The target is a YdhG-like domain-containing protein, or possibly one domain of it. Its binding site joins a largely nonpolar helical face to neighbouring loops, and the binder is a nanobody.

Target sequence: MGKQGPMPSFETIDDYIAHQPKPVQAVLQELRTIIKEAAPDTVEVLNYKVPAFTLVPGGKRDQQIMMAGYAKFVGFYPFPTVMTAFKEELTGYKTGKGSVQFPLDKPLPKDLIKRMVIYRHQEILKNWKSGLKTE

Starting nanobody: QVQLQESGGGLVQAGGSLRLSCAASGRTFSIFAMGWFRQAPGTEREFVAAIGKYIGTTYYADSVKGRFTISIDKAKNTVYLQMNSLKPEDTAVYYCAAATVSGSRGSTTYWGQGTQVTVSS

Here is the predicted structure of the unmutated complex.
């Protein structure tokens, strides 16, 4: 049984971005910057070679926002509830259940992305509040 | 694992202002949010405000929006509640709370002992 072919080993989001096509690299760097401006203290991680931003210490996938590079777009994964909340503002984009596609040839919607990141963090706080039942 | 110490409660006239503080100690690196809850006699404890420790986003109960401001000093692990335009309905024991990540999905909440706020007409 032969080994699987070599896969690049990414230790950081920087390594991940450097292995993408140049047009994708530029958009990923911009998206990373926008996310970090909205949430300056996030921790960057790689989940199975996908960049993620942890919104709370030790947070897992449901407390993370992700991004990924593709041939013709960058994927932004702010979580399904955020996609629902911003549905009308996202009508100009291709979307999935928990994702939106940003074409490489159009400017990123900086204000919209920041509001989506902040909204997700507020949801985490709201879920903490809702999980605290009185006696 | 986390201890919370409130201060700043007291008696104030309606329309006045008061600032509560809550310092966290112990395993504070695991705290991802701090907040304030309150309980008036004969009522259930209710949420007032929360702030994300690292990201700094805030969430307020509708009854206090525009009047109360939550803030945090991350270096001191201390959360503040600036209460302006106080009303007699704000009279309650105010409890500090801290949310920590517990395991892979949950959180554990630590509580302070409470500080009395009394708003007189």
């Amino acid at each position: 049984m032969g080994k699987q072919g070599p896969m690049p080993s990414f230790e950081t989001i920087d390594d991940y971005i450097a292995h993408q096509p140049k047009p994708v690299q530029a958009v990923l760097q911009e998206l990373r910057t926008i996310i970090k401006e909205a949430a300056p203290d996030t921790v960057e991680v790689l989940n199975y070679k996908v960049p993620a931003f942890t919104l709370v210490p030790g947070g897992k996938r449901d407390q993370q926002i992700m991004m990924a590079g593709y041939a013709k777009f960058v994927g932004f994964y702010p979580f399904p509830t955020v996609m629902t909340a911003f549905k009308e503002e996202l009508t100009g984009y291709k979307t999935g259940k928990g994702s939106v596609q940003f074409p490489l040839d159009k400017p990123l919607p900086k204000d919209l992305i920041k509001r989506m990141v902040i909204y997700r963090h507020q949801e985490i706080l709201k879920n903490w509040k809702s999980g605290l039942k009185t006696e | 694992q986390v201890q919370l110490q409130e201060s700043g409660g007291g008696l104030v006239q309606a329309g006045g202002s008061l600032r509560l503080s809550c310092a966290a100690s112990g395993r504070t690196f695991s705290i991802f949010a701090m907040g304030w809850f309150r309980q008036a006699p004969g009522t259930e404890r209710e949420f007032v405000a929360a702030i994300g420790k690292y990201i700094g986003t805030t969430y307020y109960a509708d009854s206090v929006k525009g009047r109360f401001t939550i803030s945090i000093d991350k270096a001191k692990n201390t959360v503040y509640l600036q209460m302006n335009s106080l009303k007699p309905e704000d009279t309650a024991v105010y409890y500090c709370a801290a949310a920590t990540v517990s395991g892979s999905r949950g959180s554990t909440t630590y509580w302070g002992q409470g500080t009395q706020v009394t708003v007189s007409s």

Numbering runs sequentially along each chain, without an antibody scheme. On the target, the helix presents H121, Q122, L125, W128, K129 and L132, while the loops contribute D41, L55, V56 and P57. All structures and effects on binding here are computed estimates, and none has been measured. Each trial makes several swaps in the parent sequence, the best nanobody so far, and only predicted improvements are carried forward.

In the first trial, G52→F with T57→V is predicted to hinder binding severely. In the parent's CDR2, G52 only grazes target H121 and L125, while T57 hydrogen-bonds to H121 and rests against Q122. The swaps add a ring and remove a hydroxyl, but the variant has no reliable placement from which to judge either.

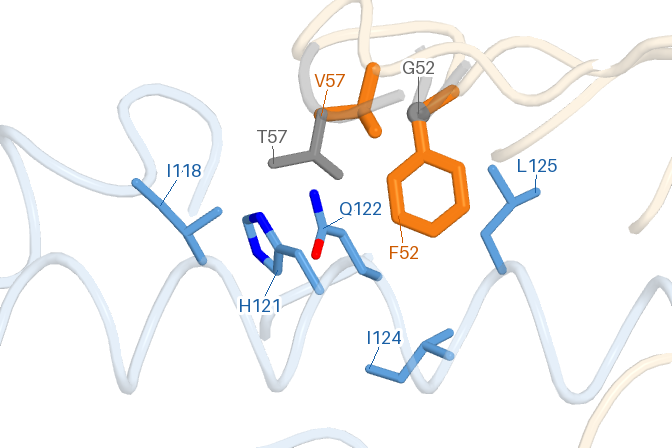
T57→V and G52→F near target H121, Q122 and L125, with old side chains gray, new ones orange and target residues blue. The close-ups each come from a single predicted structure, whose polar contacts are dashed; the description keeps to bonds found in a majority of the models.

If the binder takes on Y54→I, A97→V and S102→Q, its engagement with the target will likely be greatly impaired. Y54 lies against target D41 and P57, A97 meets W128, and S102 has no stable partner. Losing the broad tyrosine ring may cost loop contact, though no trustworthy complex emerges to confirm it.

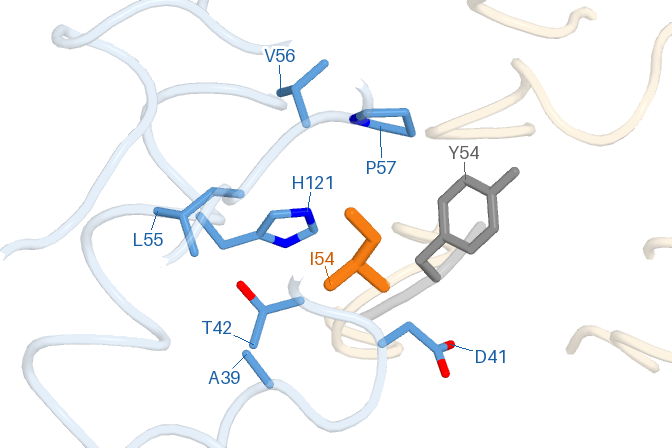
Y54→I beside target D41, V56 and P57.

The expected effect on affinity of S107→Y with T109→L is strongly detrimental. In CDR3, S107 skims target W128, while T109 hydrogen-bonds to it and touches L132. Leucine cannot make that bond, a plausible cost, although the variant's position is unresolved.

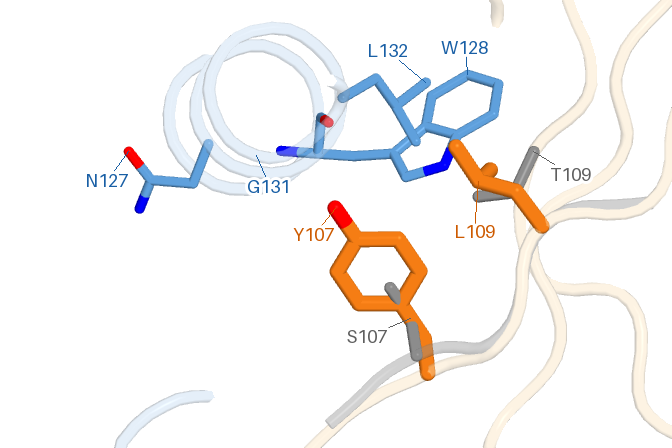
S107→Y and T109→L, laid onto the parent's pose, near target W128 and L132.

Engineered into the parent sequence, F32→Y, A99→Y and S104→A greatly loosen predicted binding. F32 in CDR1 covers target V56 and P57, A99 sits against W128, and S104 brushes K60. The variant finds no convincing fit, perhaps because tyrosine needs far more room beside W128 than alanine does.

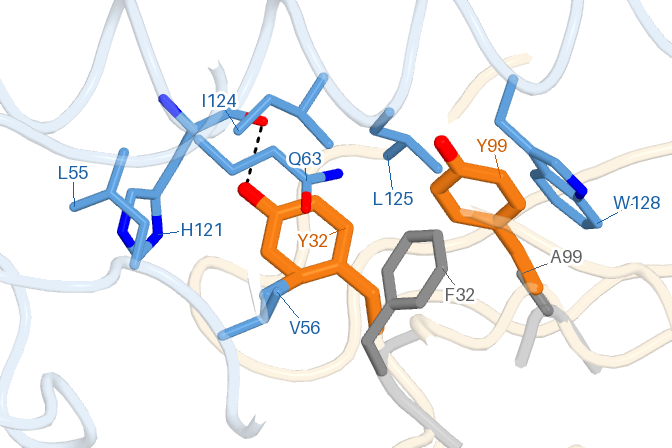
F32→Y and A99→Y near target V56, I124 and W128.

Predicted binding with Y54→L, I55→V and A98→K worsens. The parent's I55 nestles among target A39, L55 and H121, next to Y54's loop contacts, and A98 hardly reaches W128. The swaps trim two packing side chains and add a charge, but the uncertain pose leaves the cause open.

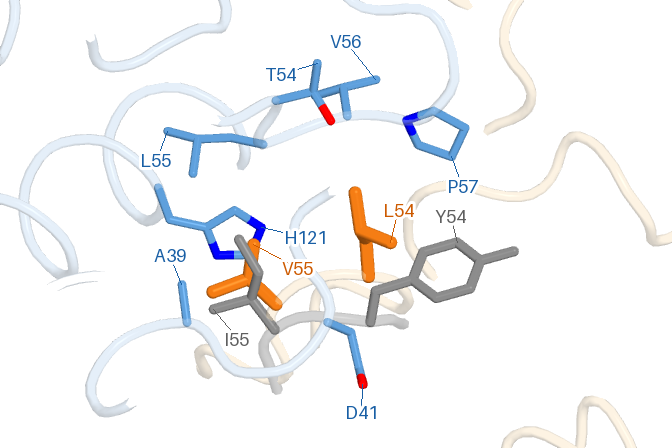
I55→V and Y54→L near target A39, D41, L55 and H121.

When you put G52→Y and T109→S into the binder, modelled affinity falls steeply. Serine keeps a hydroxyl that could reach target W128, but lacks a methyl for packing on L132. Tyrosine brings a polar tip toward H121 and L125. Without a dependable complex, either could be responsible.

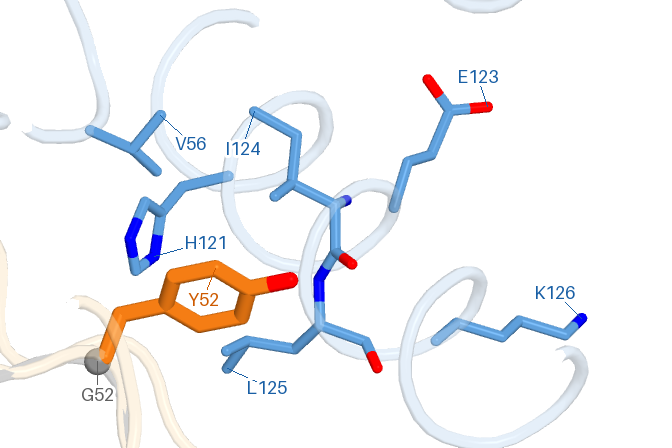
G52→Y, laid onto the parent's pose, near target V56, H121 and L125.

For this binder, F32→E, G35→S, Y54→N and I55→L are predicted to hinder binding badly. The rings that cover target P57 become polar groups, G35 gains a side chain near W128, and position 55 changes shape. No credible pose results, and a charge facing the nonpolar V56 and P57 is one suspect.

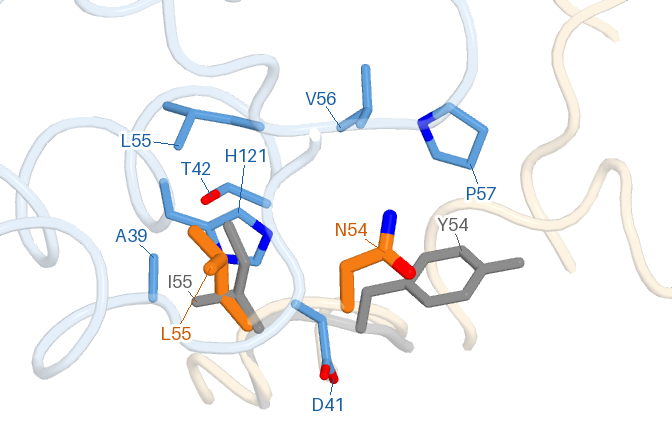
I55→L and Y54→N, laid onto the parent's pose, near target D41, L55 and P57.

If the binder takes on Y59→L, A97→V and S102→Q, its engagement will likely be enhanced. Y59 lies along target K126 and K129, whereas L59 meets L125 and K126, pairing leucine with leucine. V97 keeps the W128 contact, and Q102 has no regular partner in this model. Binder F32 now reaches W128 as A50 leaves it. The last two swaps also appeared in the second trial, so that loss cannot be blamed on them regardless of context. All three enter the parent sequence.

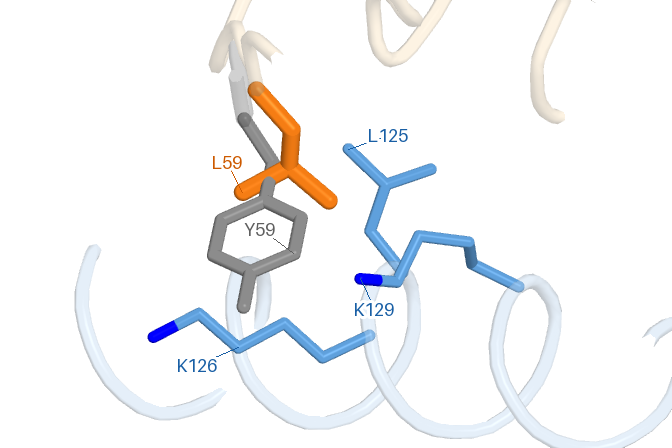
Y59→L beside target L125, K126 and K129.

The expected effect on affinity of S30→F, I31→L, A33→W and G52→Q is heavily detrimental. Positions 30 and 31 only skirt target P57, and positions 33 and 52 lightly touch the helix around L125. The variant cannot be placed with confidence; tryptophan at 33 may crowd target W128.

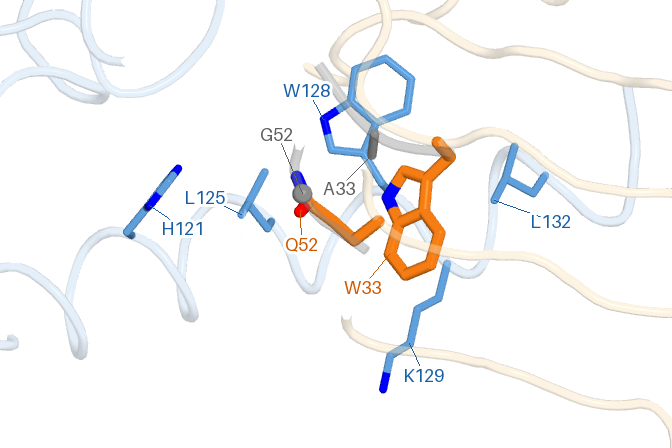
A33→W and G52→Q near target H121, L125 and W128.

Engineered into the parent sequence, F32→W and T109→N tighten predicted binding. W32 retains target V56, P57 and W128 and extends to I124, its larger ring spanning loop and helix. N109 preserves the W128 hydrogen bond and the L132 contact, and its amide also bonds to E135. Binder V97 gains L132 as well. Either swap could explain the gain, and both are kept.

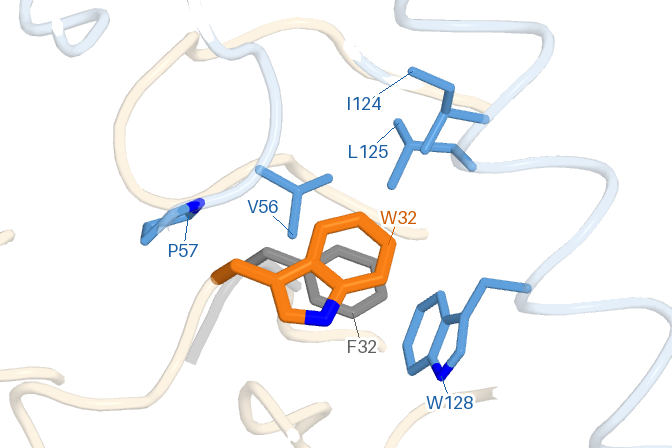
F32→W among target V56, P57, I124 and W128.

Predicted binding with I51→D, L59→G, S107→E and N109→P worsens sharply. Glycine gives up the side chain lying on target L125, K126 and K129, and proline cannot reproduce the bonds to W128 and E135. Acids also replace residues that graze L125 and W128. The model settles on no pose, so these costs remain inferences.

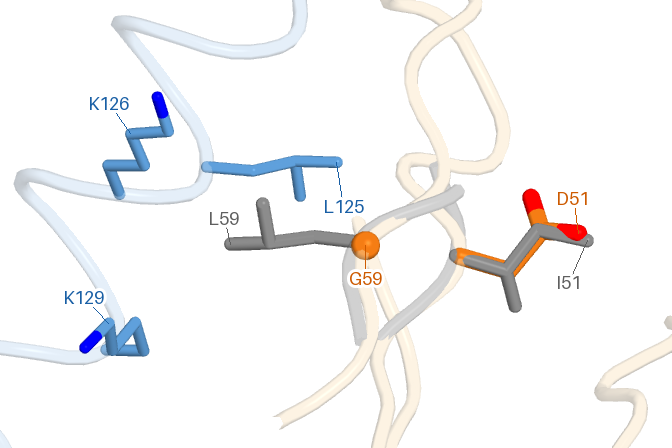
L59→G and I51→D, laid onto the parent's pose, near target L125, K126 and K129.

When you put W32→R, G35→Y and N109→H into the binder, modelled affinity drops far. Arginine replaces the ring bridging target V56 and I124 with a charge, tyrosine adds bulk near W128, and histidine alters the hydrogen-bonding geometry toward E135. Each is a possible cause, since the complex is poorly defined.

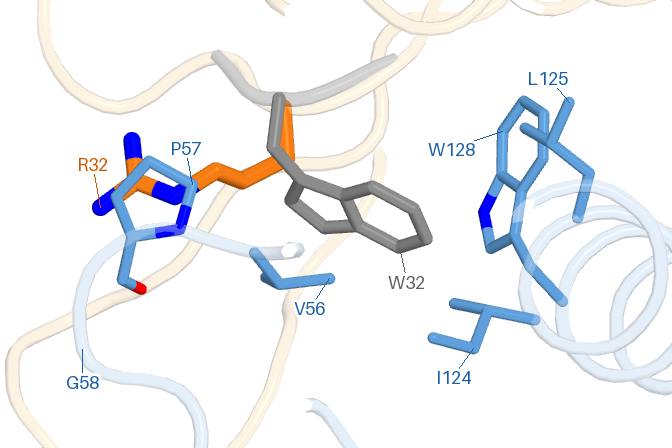
W32→R, laid onto the parent's pose, near target V56, P57, I124 and W128.

For this binder, G52→F, Y54→I, T57→V and S104→R are predicted to help binding. F52 fills the space glycine left among target V56, H121, I124 and L125. V57 still rests on H121 and Q122 without the hydrogen bond, I54 keeps D41 but loses P57, and R104 merely brushes K60. Binder K74 loses its salt bridge to D41, while A50 regains W128. The new nonpolar burial plausibly outweighs the lost polar bonds. The swaps at 52 and 57 fared badly in the first trial, so their value appears to depend on the surrounding sequence. All four join the parent sequence.

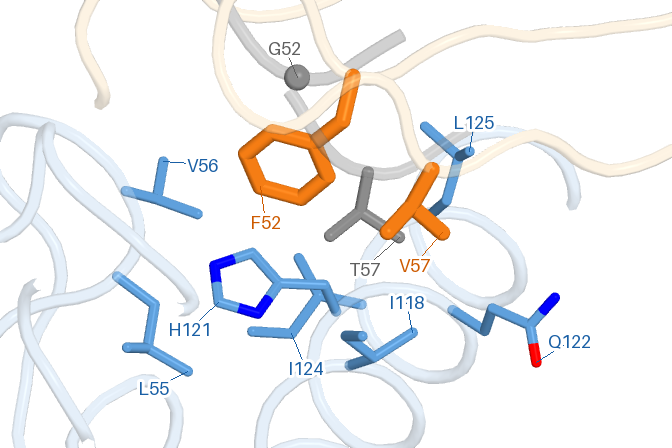
T57→V and G52→F among target V56, H121, Q122, I124 and L125.

If the binder takes on F52→Y and V57→L, its engagement will likely be much impaired. Y52 hydrogen-bonds to the backbone of target L55 but no longer packs against V56 or I124, and binder A50 loses W128. L57 keeps valine's partners. The hydroxyl may pull the ring from its seat, although leucine's extra bulk could contribute.

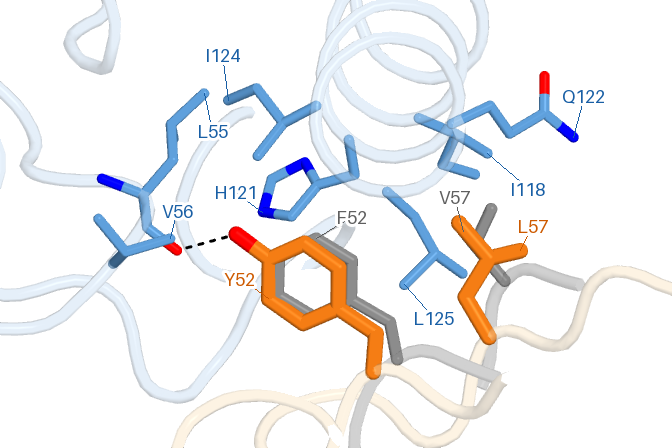
F52→Y and V57→L near target L55, V56, H121 and I124.

The expected effect on affinity of W32→F, F52→G, V57→T and V97→A is markedly detrimental. These reversions withdraw position 32 from target I124 and position 97 from L132, and vacate the space F52 filled. The restored hydrogen bond from binder T57 to target H121 apparently cannot make up for the lost packing.

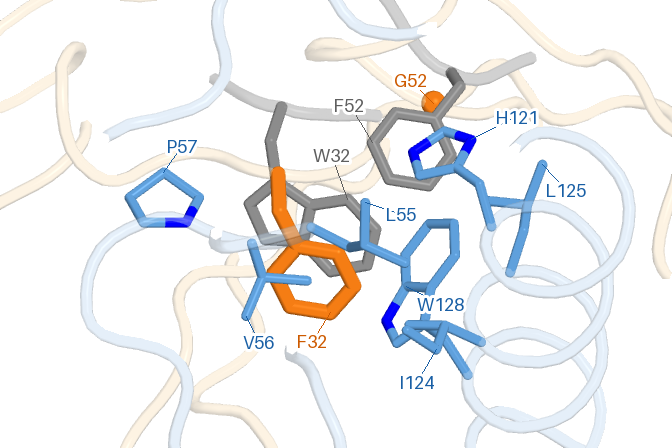
W32→F and F52→G near target V56, H121, I124 and W128.

Engineered into the parent sequence, F52→L and I54→G roughly preserve predicted binding. L52 holds target H121 and L125 but not V56 or I124. G54 scarcely meets D41, and binder K74 recovers its salt bridge there, perhaps offsetting weaker packing elsewhere. An aromatic ring at 52 thus seems dispensable in this combination, but the parent sequence stays.

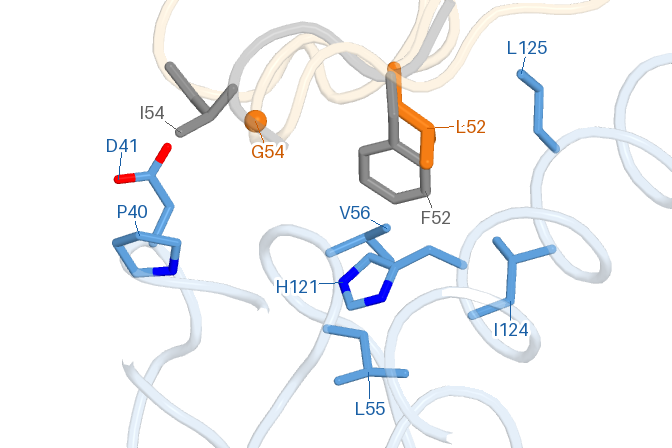
F52→L and I54→G near target D41, V56, H121 and L125.

The best design comes from the thirteenth trial and is predicted to bind far better than the start. It carries F32→W, G52→F, Y54→I, T57→V, Y59→L, A97→V, S102→Q, S104→R and T109→N.

Final nanobody: QVQLQESGGGLVQAGGSLRLSCAASGRTFSIWAMGWFRQAPGTEREFVAAIFKIIGVTLYADSVKGRFTISIDKAKNTVYLQMNSLKPEDTAVYYCVAATVQGRRGSTNYWGQGTQVTVSS

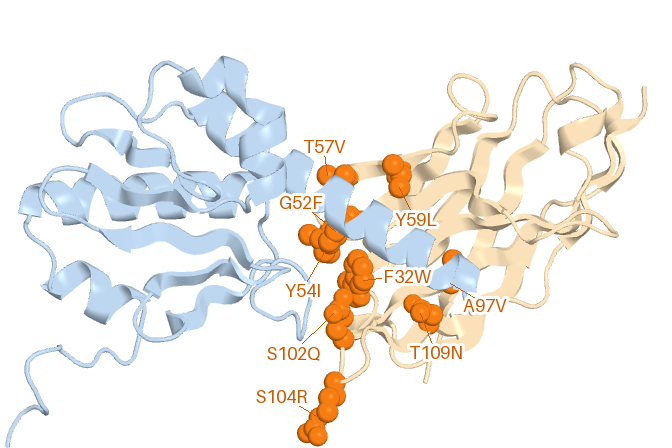
The whole final complex, with the target pale blue, the binder pale orange and side chains that differ from the start as orange spheres.

The predictions favor nonpolar packing between the target's helix and its V56–P57 loop. That means a large aromatic at binder position 32, phenylalanine or possibly leucine at 52, and aliphatic residues at 55, 57 and 59 along the helix. Target W128 is surrounded by the binder's small A33, A50, V97 and A99, while framework F37, F47 and W111 cover target K129 and L132. Polar groups suit the rim: in the final model, binder N109 bonds to W128 and E135, Q102 to Q63 and the P57 backbone, and the T58 backbone to Q122. Position 54 appears more tolerant in the final setting.

The predictions disfavor charge at 32, tyrosine or glutamine at 52, bulky rings at 33, 35 and 99, and loss of hydrogen bonding at 109. Because every swap came with others, these preferences are inferences, and each is best judged alongside its neighbours.